# Shaping an antibody against acyl carrier protein

Our target is the acyl carrier protein from Flavobacteriaceae: MEESIIKHIEQELANEEIEDGLELTDDLLGSGILDSLGMMKLISFIEEAYSIQVAPEEMVIENFMTVESICKYINSKV

We start from this antibody Fv, with its heavy (H:) and light (L:) chains each numbered sequentially: VH: EVQLVESGGGLVQPGGSLRLSCAASGFEGGQGFSHWVRQAPGKGLEWVAVILMGTGLFAYADSVKGRFTISADTSKNTAYLQMNSLRAEDTAVYYCARPIKKSKLEWIYWGQGTLVTVSS VL: DIQMTQSPSSLSASVGDRVTITCRASQDILDGTAWYQQKPGKAPKLLIYSAKDLASGVPSRFSGSGSGTDFTLTISSLQPEDFATYYCQQGNPRFLTFGQGTKVEIK

Predicted structure:
């Protein structure tokens, strides 16, 4: 799970190349790794890849700010 | 030219509701973070809420969770703060604030503020 | 969550004095600090961003320094128009976390 999400961010979504690799705890939004469009694409990717729906009340920044948080969120839905 | 205009403030009784609006103009569409920051009379700045325009991702200060709802209409480039179950301690000037990145510079643009008074 | 702690909460100084205000972040934020000036009845005005960079139109007597957790705003020669409250702010666009403010009073 973690590797797949990291790979997708690094290869498809990141604004700039991430030289040392993305850490599970890196702040995706605060660091500028993703902009708002990148985050929309990431949410769409995880919905499709893991067959989940992100409810409007679950669109909390804390659920999506790091790969670690995203994985915890996905695991809570499956 | 970037402008942020807050509206919807006023006098309301405890337990009442108000809806604030922050209309933005003069920059790229409805993208980026839109914040509400408040300042009680004689007090410091207190962050209230944020929405990431376009995505709907949000966060709230603990003091307003469950009572306030932030939302946005990206087609109007406008953010909203629905304030319910208002208390005397919610009395403040409410500012809309938006960080905008231009090249390597990040600027936070502020509106003029709108006064909310919660008083019986 | 990041907390920003300002010191002092208030100070009095004479015109021409050097004034120093400090801000401490609860964790390392690199150079991610901004400083604001606020006068009564007005919105905050950006003075310094990225810890040390002067905003457009801000007098050169204002300067910022620091990195990591400790940040400083300096007014090299206080002027009568510098009577105001000053705030540090964690500059992550996802968070707007403010220090509690420093009120500068001119004798």
């Amino acid at each position: 799970m973690e590797e797949s999400i990291i790979k997708h961010i690094e290869q498809e979504l990141a604004n700039e190349e991430i030289e040392d690799g993305l850490e599970l705890t890196d702040d995706l939004l605060g660091s500028g790794i993703l902009d708002s469009l990148g985050m929309m694409k990431l949410i769409s990717f995880i919905e499709e890849a893991y067959s989940i729906q992100v409810a409007p009340e679950e669109m909390v920044i804390e659920n999506f700010m790091t790969v670690e948080s995203i994985c915890k969120y996905i695991n809570s839905k499956v | 030219e970037v402008q942020l205009v807050e509206s919807g403030g006023g006098l309301v009784q405890p337990g009442g509701s108000l809806r604030l609006s922050c209309a933005a103009s003069g920059f790229e569409g409805g993208q980026g973070f839109s914040h509400w920051v408040r300042q009680a009379p004689g007090k410091g700045l207190e962050w209230v809420a944020v929405i990431l325009m376009g995505t709907g991702l949000f966060a709230y200060a603990d003091s307003v969770k469950g009572r306030f709802t932030i939302s946005a209409d990206t087609s109007k480039n406008t953010a909203y703060l629905q304030m319910n179950s208002l208390r005397a301690e919610d009395t403040a000037v409410y500012y809309c604030a938006r960080p905008i990145k231009k090249s390597k510079l990040e600027w936070i643009y502020w509106g003029q503020g709108t006064l909310v008074t919660v008083s019986s | 969550d990041i907390q920003m702690t300002q010191s002092p909460s208030s100070l009095s100084a004479s015109v021409g004095d050097r004034v120093t205000i400090t801000c401490r972040a609860s964790q390392d934020i690199l150079d991610g600090t901004a400083w604001y000036q606020q006068k009564p009845g007005k919105a905050p005005k950006l003075l310094i961003y990225s810890a040390k960079d002067l905003a457009s139109g801000v007098p050169s007597r204002f300067s910022g320094s620091g990195s990591g957790t400790d940040f400083t705003l300096t007014i090299s020669s206080l002027q009568p128009e510098d009577f105001a409250t000053y705030y540090c702010q964690q500059g992550n666009p996802r968070f707007l976390t403010f220090g509690q403010g420093t009120k500068v009073e001119i004798k």

Every structure and outcome here is a computer prediction, with no laboratory measurement behind it.

## Candidate 1

H:A59V with L:R94Y versus the starting design, our first baseline: predicted weaker. Originally, H:A59 grazes target I61 and E62, while L:R94 forms a salt bridge with target D27 and packs against L29, I61 and M65. The variant cannot be placed reliably, so we cannot tell which change hurts, and we keep neither.

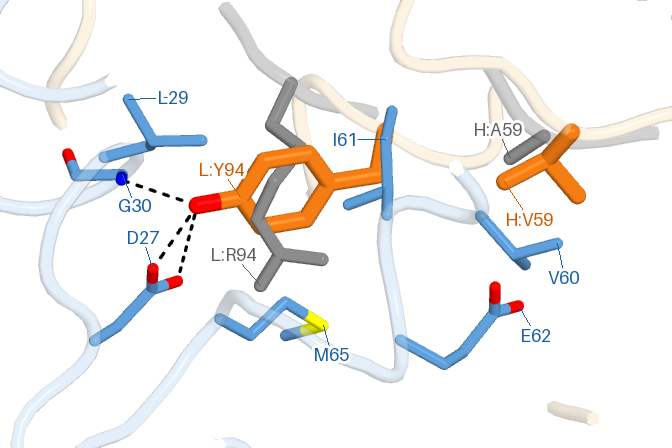
L:R94Y and H:A59V near target D27, L29 and I61, with old side chains gray, new ones orange and target residues blue. Throughout, dashed lines are the polar contacts of just the one model drawn; the text goes by what most predictions agree on, which may be fewer bonds.

## Candidate 2

We flag H:G56Y with H:L57K as probably far looser than the baseline. H:G56 only brushes target M59, but H:L57 nestles against M39, M59 and F64. No dependable structure emerges. Lysine plausibly pays for bringing charge into that oily patch, and tyrosine may not fit where glycine does.

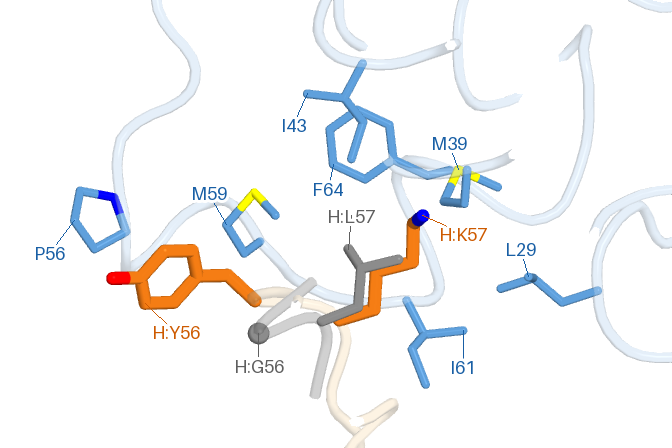
H:L57K and H:G56Y laid onto the baseline pose, near target M39, M59 and F64.

## Candidate 3

H:L57M with H:F58Y is predicted to make the antibody bind about the same. Methionine keeps leucine's partners and adds target I43. Tyrosine preserves the backbone hydrogen bonds from H:F58 to target M59 and I61, and adds one to the backbone of E57. The extra contacts bring no clear benefit, so the baseline stays.

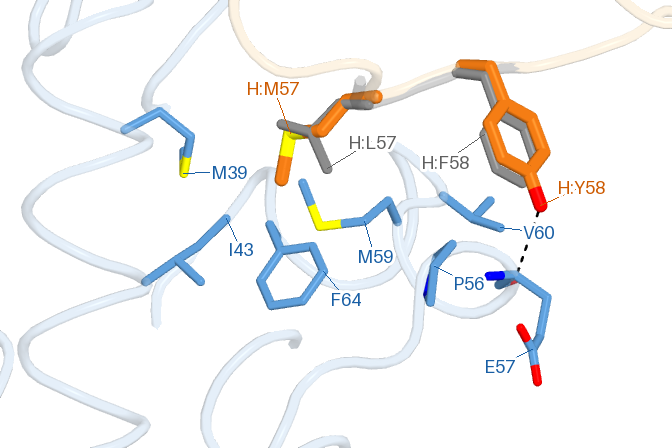
H:F58Y and H:L57M beside target I43, E57 and M59.

## Candidate 4

The variant with H:G56S and H:F58V probably binds much less strongly. It has no trustworthy pose, so we reason from the baseline, where H:F58 lies against target E57, M59 and V60. Valine may be too small to cover that stretch, and serine may restrict the loop's shape.

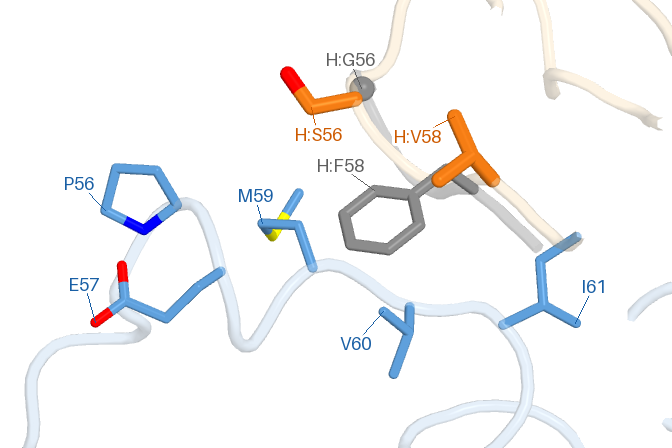
H:F58V and H:G56S beside target E57, M59 and V60.

## Candidate 5

H:T55S with H:F58R versus the baseline: predicted weaker. Serine removes a methyl group from H:T55, which rests on target S36 and M40, and arginine replaces an aromatic ring with a flexible, charged chain. Both could cost packing, but the new contacts are too uncertain to check.

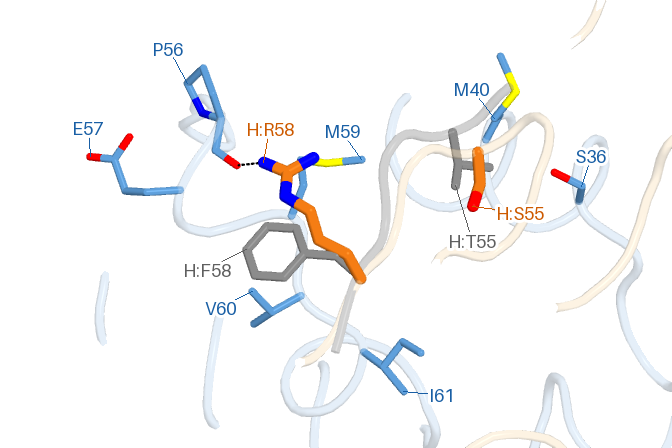
H:F58R and H:T55S near target S36, M40 and V60.

## Candidate 6

We flag H:G56A with H:F58K as probably far looser. Again there is no convincing pose. Lysine seems a poor substitute for a ring against target M59 and V60. Even alanine could matter, since glycine allows backbone angles that other residues resist.

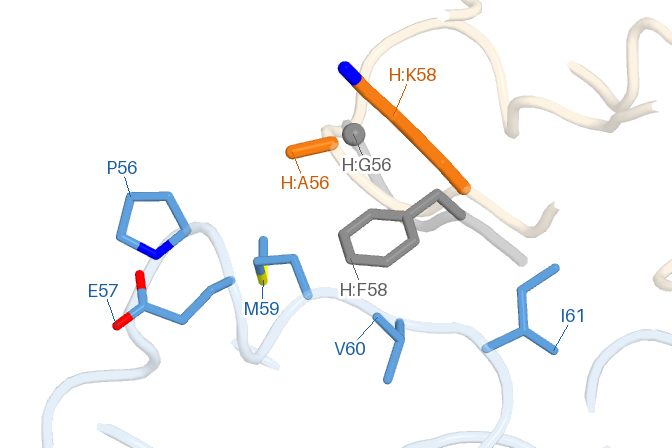
H:F58K and H:G56A near target E57, M59 and V60.

## Candidate 7

H:Q31N with H:F58Y is expected to leave binding essentially unchanged. Both glutamine and asparagine merely skim target S36. Tyrosine keeps the backbone pairing with target M59 and I61 and adds hydrogen bonds to the backbone of P56 and E57. These may simply replace bonds to water.

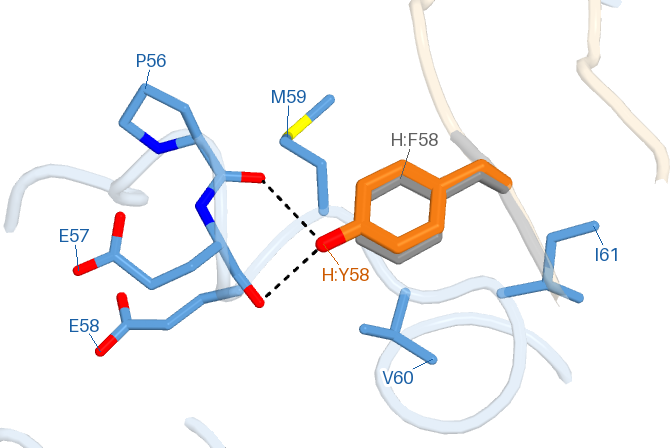
H:F58Y alongside target P56, E57 and M59.

## Candidate 8

The variant with L:N92D and L:P93A probably binds about as strongly. Both original residues make only glancing contact. Aspartate now sits near the like charge of target D27, and alanine loses a faint touch on G30. This edge appears tolerant, and our baseline is still the starting design.

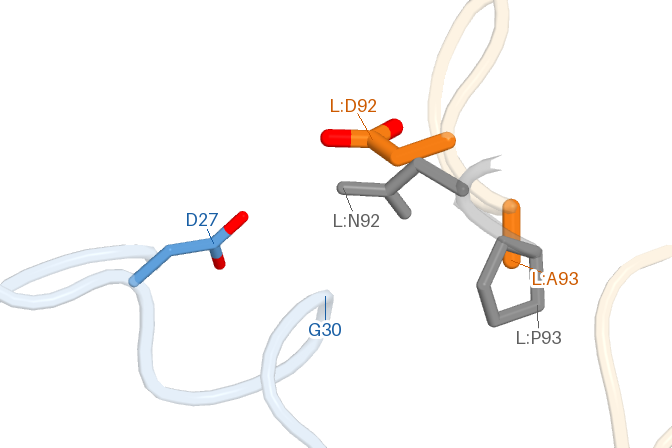
L:N92D and L:P93A near target D27 and G30.

## Candidate 9

H:G56F with H:F58W versus the baseline: predicted far weaker. Both changes add bulk where CDR-H2, the second heavy-chain binding loop, runs against target M59. Crowding could disrupt the backbone pairing, though without a reliable structure that remains a guess.

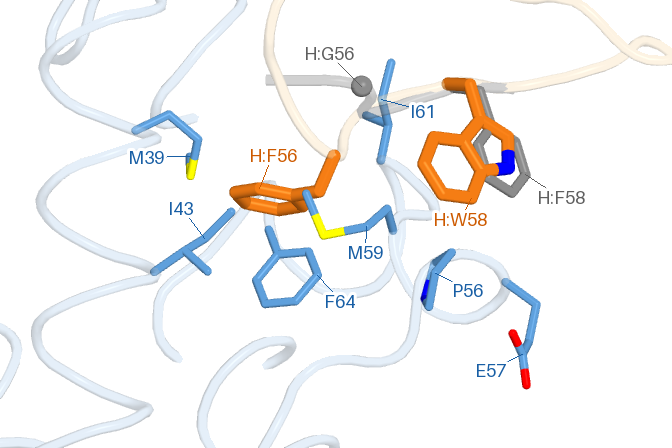
H:F58W and H:G56F laid onto the baseline pose, near target M39, M59 and I61.

## Candidate 10

We flag H:S103Y with L:R94Y as probably tighter. H:S103 has no stable partner, whereas H:Y103 reaches target L29, G30, G32 and D35. L:Y94 trades the salt bridge for a hydrogen bond to target D27, bonds to the backbone of G30, and still packs against L29, I61 and M65.

Remember that L:R94Y also appears in candidate 1, with the opposite result, so its companion evidently matters. We carry both tyrosines into the new baseline.

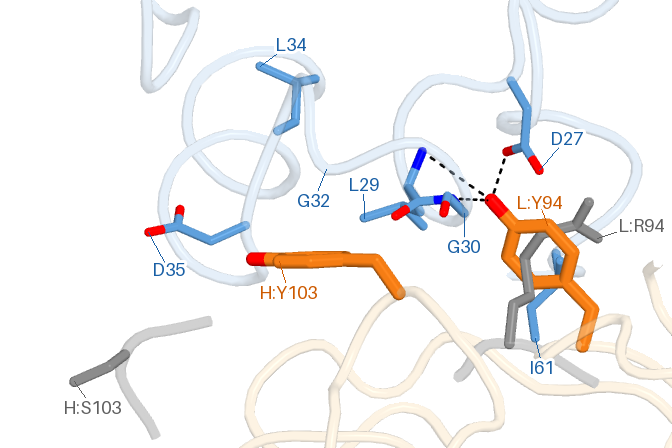
L:R94Y and H:S103Y around target D27, L29, G30 and D35.

## Candidate 11

H:L57M with H:F58Y, now on the new baseline, is predicted to make no real difference to binding. Methionine recovers a contact with target M39 that leucine loses in candidate 10, and tyrosine again bonds to the backbone of E57. These look like acceptable alternatives, but neither is kept.

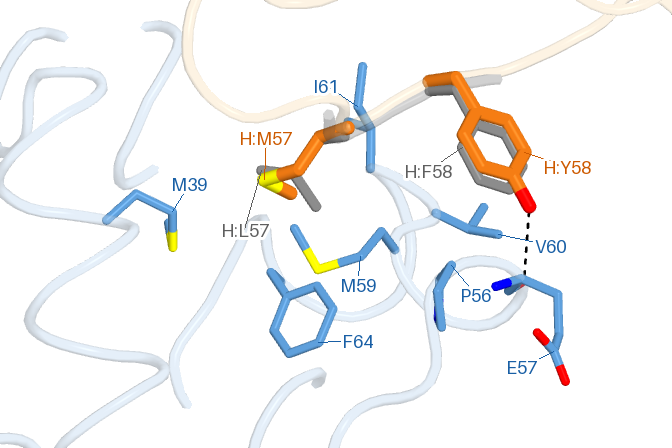
H:F58Y and H:L57M beside target M39, E57 and F64.

## Candidate 12

The variant with H:L57W and H:F58I probably binds much less strongly. Its placement is unresolved. Tryptophan may overfill leucine's spot against target M59, I61 and F64, while branched isoleucine may fail to reproduce the flat ring's packing next door.

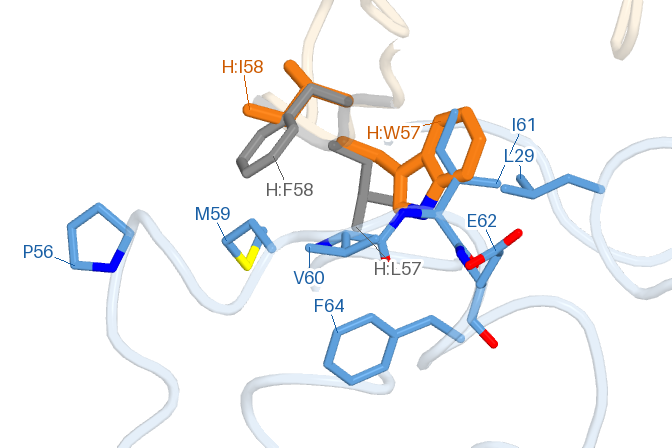
H:L57W and H:F58I laid onto the baseline pose, near target M59, I61 and F64.

## Candidate 13

H:G32D with H:T55V versus the baseline: predicted stronger. Aspartate settles against target S36, which glycine hardly reaches. Valine keeps threonine's contact with target M40, adds M39, and hydrogen-bonds to S36 through its own backbone. Swapping a hydroxyl for a methyl plausibly suits those two methionines, although we cannot divide the credit. Both changes join the baseline.

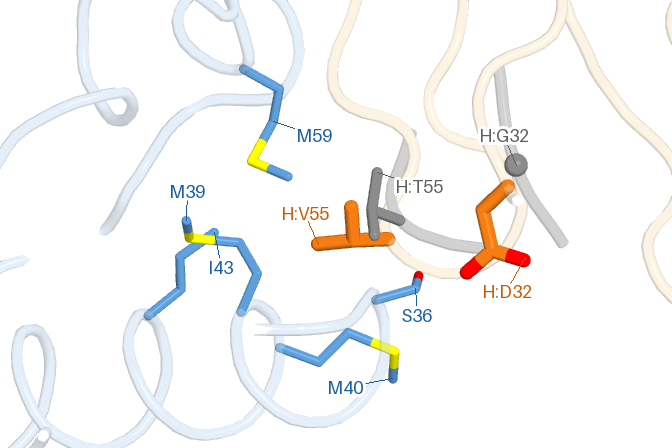
H:T55V and H:G32D against target S36, M39 and M40.

## Candidate 14

We flag H:F58I with L:Y94F as probably far looser. In the baseline, L:Y94 hydrogen-bonds to target D27 and the backbone of L29 and G30. Phenylalanine lacks its hydroxyl, and isoleucine removes the ring at H:F58. Either loss could matter, and no credible pose separates them.

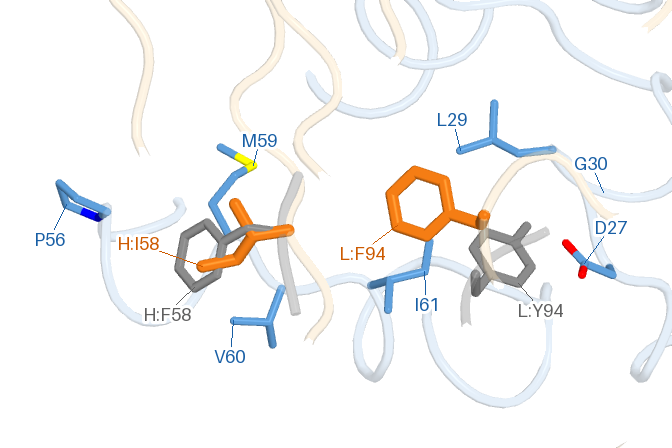
L:Y94F and H:F58I near target D27, G30 and M59.

## Candidate 15

H:F58Y with H:K102T is predicted to make the antibody bind worse. Tyrosine makes its familiar contacts, but threonine gives up the salt bridge from H:K102 to target D35 and only grazes L29. Since H:F58Y appears in three neutral candidates, the lost charge pair is the likelier cause.

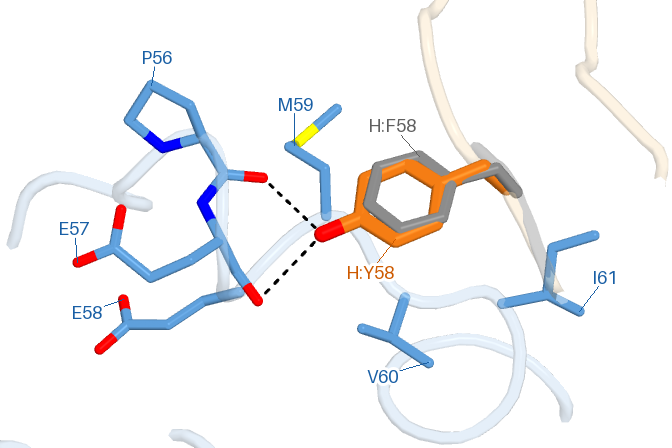
H:F58Y beside target P56, E57 and V60.

## Candidate 16

The variant with H:K102F and L:Y94L probably binds much less strongly. Phenylalanine finds target L29 and S36 but forfeits the D35 salt bridge. Leucine retains packing against target L29, G30, I61 and M65, yet makes none of tyrosine's hydrogen bonds. Several heavy-chain contacts also disappear. Greasy contact alone seems unable to replace these polar interactions.

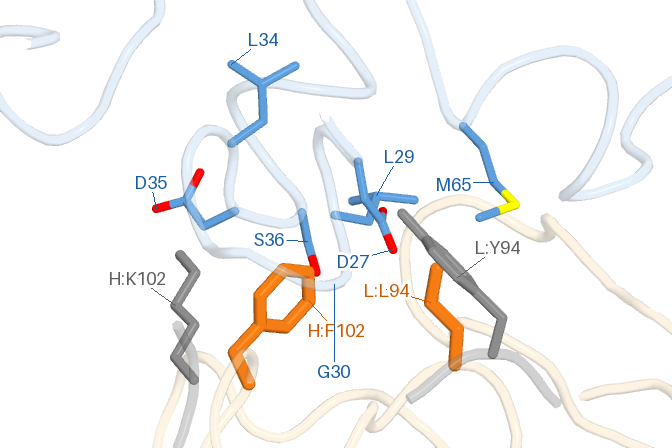
L:Y94L and H:K102F near target D27, L29 and D35.

## Candidate 17

H:L57F with L:F95D versus the baseline: predicted weaker. H:F57 gains target I43 but loses I61, and L:D95 abandons the old ring's contact with target E62. Elsewhere, L:Y94 loses its bond to the backbone of target G30. The larger H:F57 may shift the fit, or aspartate may be repelled by E62.

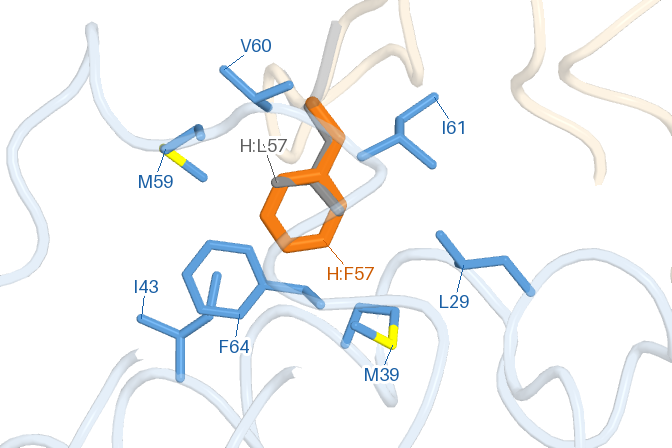
H:L57F among target M39, I43, I61 and F64.

## Candidate 18

We flag H:L52I with L:F95R as probably tighter. H:I52 rests on target I61, where leucine contacts L29. L:R95 loses the packing against target E62 and finds no lasting partner. A positive charge might suit this acidic target at a distance, but the contacts do not explain the gain. We keep both changes.

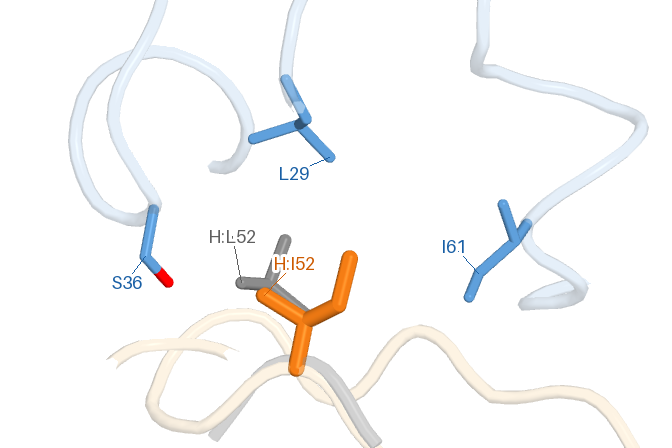
H:L52I near target L29, S36 and I61.

## What this target wants

Candidate 18 is our best design, carrying H:G32D, H:L52I, H:T55V, H:S103Y, L:R94Y and L:F95R. It is predicted to bind far better than the start, with moderate confidence in the modelled interface.

Here is its sequence: VH: EVQLVESGGGLVQPGGSLRLSCAASGFEGGQDFSHWVRQAPGKGLEWVAVIIMGVGLFAYADSVKGRFTISADTSKNTAYLQMNSLRAEDTAVYYCARPIKKYKLEWIYWGQGTLVTVSS VL: DIQMTQSPSSLSASVGDRVTITCRASQDILDGTAWYQQKPGKAPKLLIYSAKDLASGVPSRFSGSGSGTDFTLTISSLQPEDFATYYCQQGNPYRLTFGQGTKVEIK

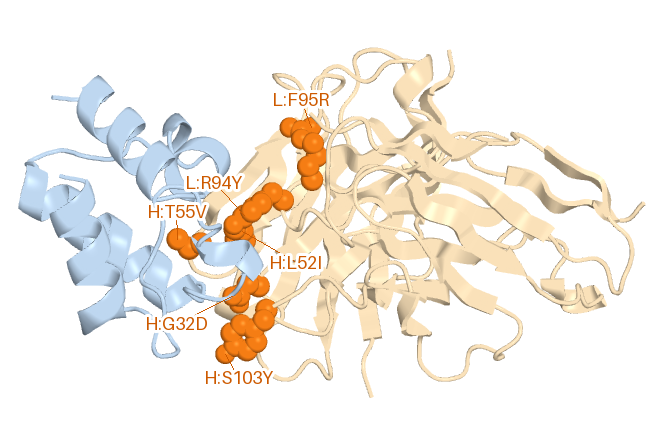
The final complex, with the target pale blue, the binder pale orange and side chains that differ from the start as orange spheres.

The predictions favor a hydrophobic CDR-H2 with moderately sized side chains: H:I52 on target I61, H:V55 on M39 and M40, and H:L57, or methionine, on M59, I61 and F64. Beside them, H:F58, or tyrosine, pairs its backbone with target M59 and I61.

Around that core, they favor specific polar partners. L:Y94 combines packing with hydrogen bonds to target D27, L29 and G30, while H:D32 bonds to the backbone of target S36 and H:Y103 covers G32. H:K102 also seems worth keeping, although its salt bridge to target D35 is not among the final design's contacts.

They disfavor replacing H:G56, putting lysine or an aromatic ring at H:L57, exchanging H:F58 for an aliphatic, basic or tryptophan side chain, removing the hydroxyl of L:Y94, and placing aspartate at L:95. Each warning comes from paired changes, so blame on any single position remains an inference.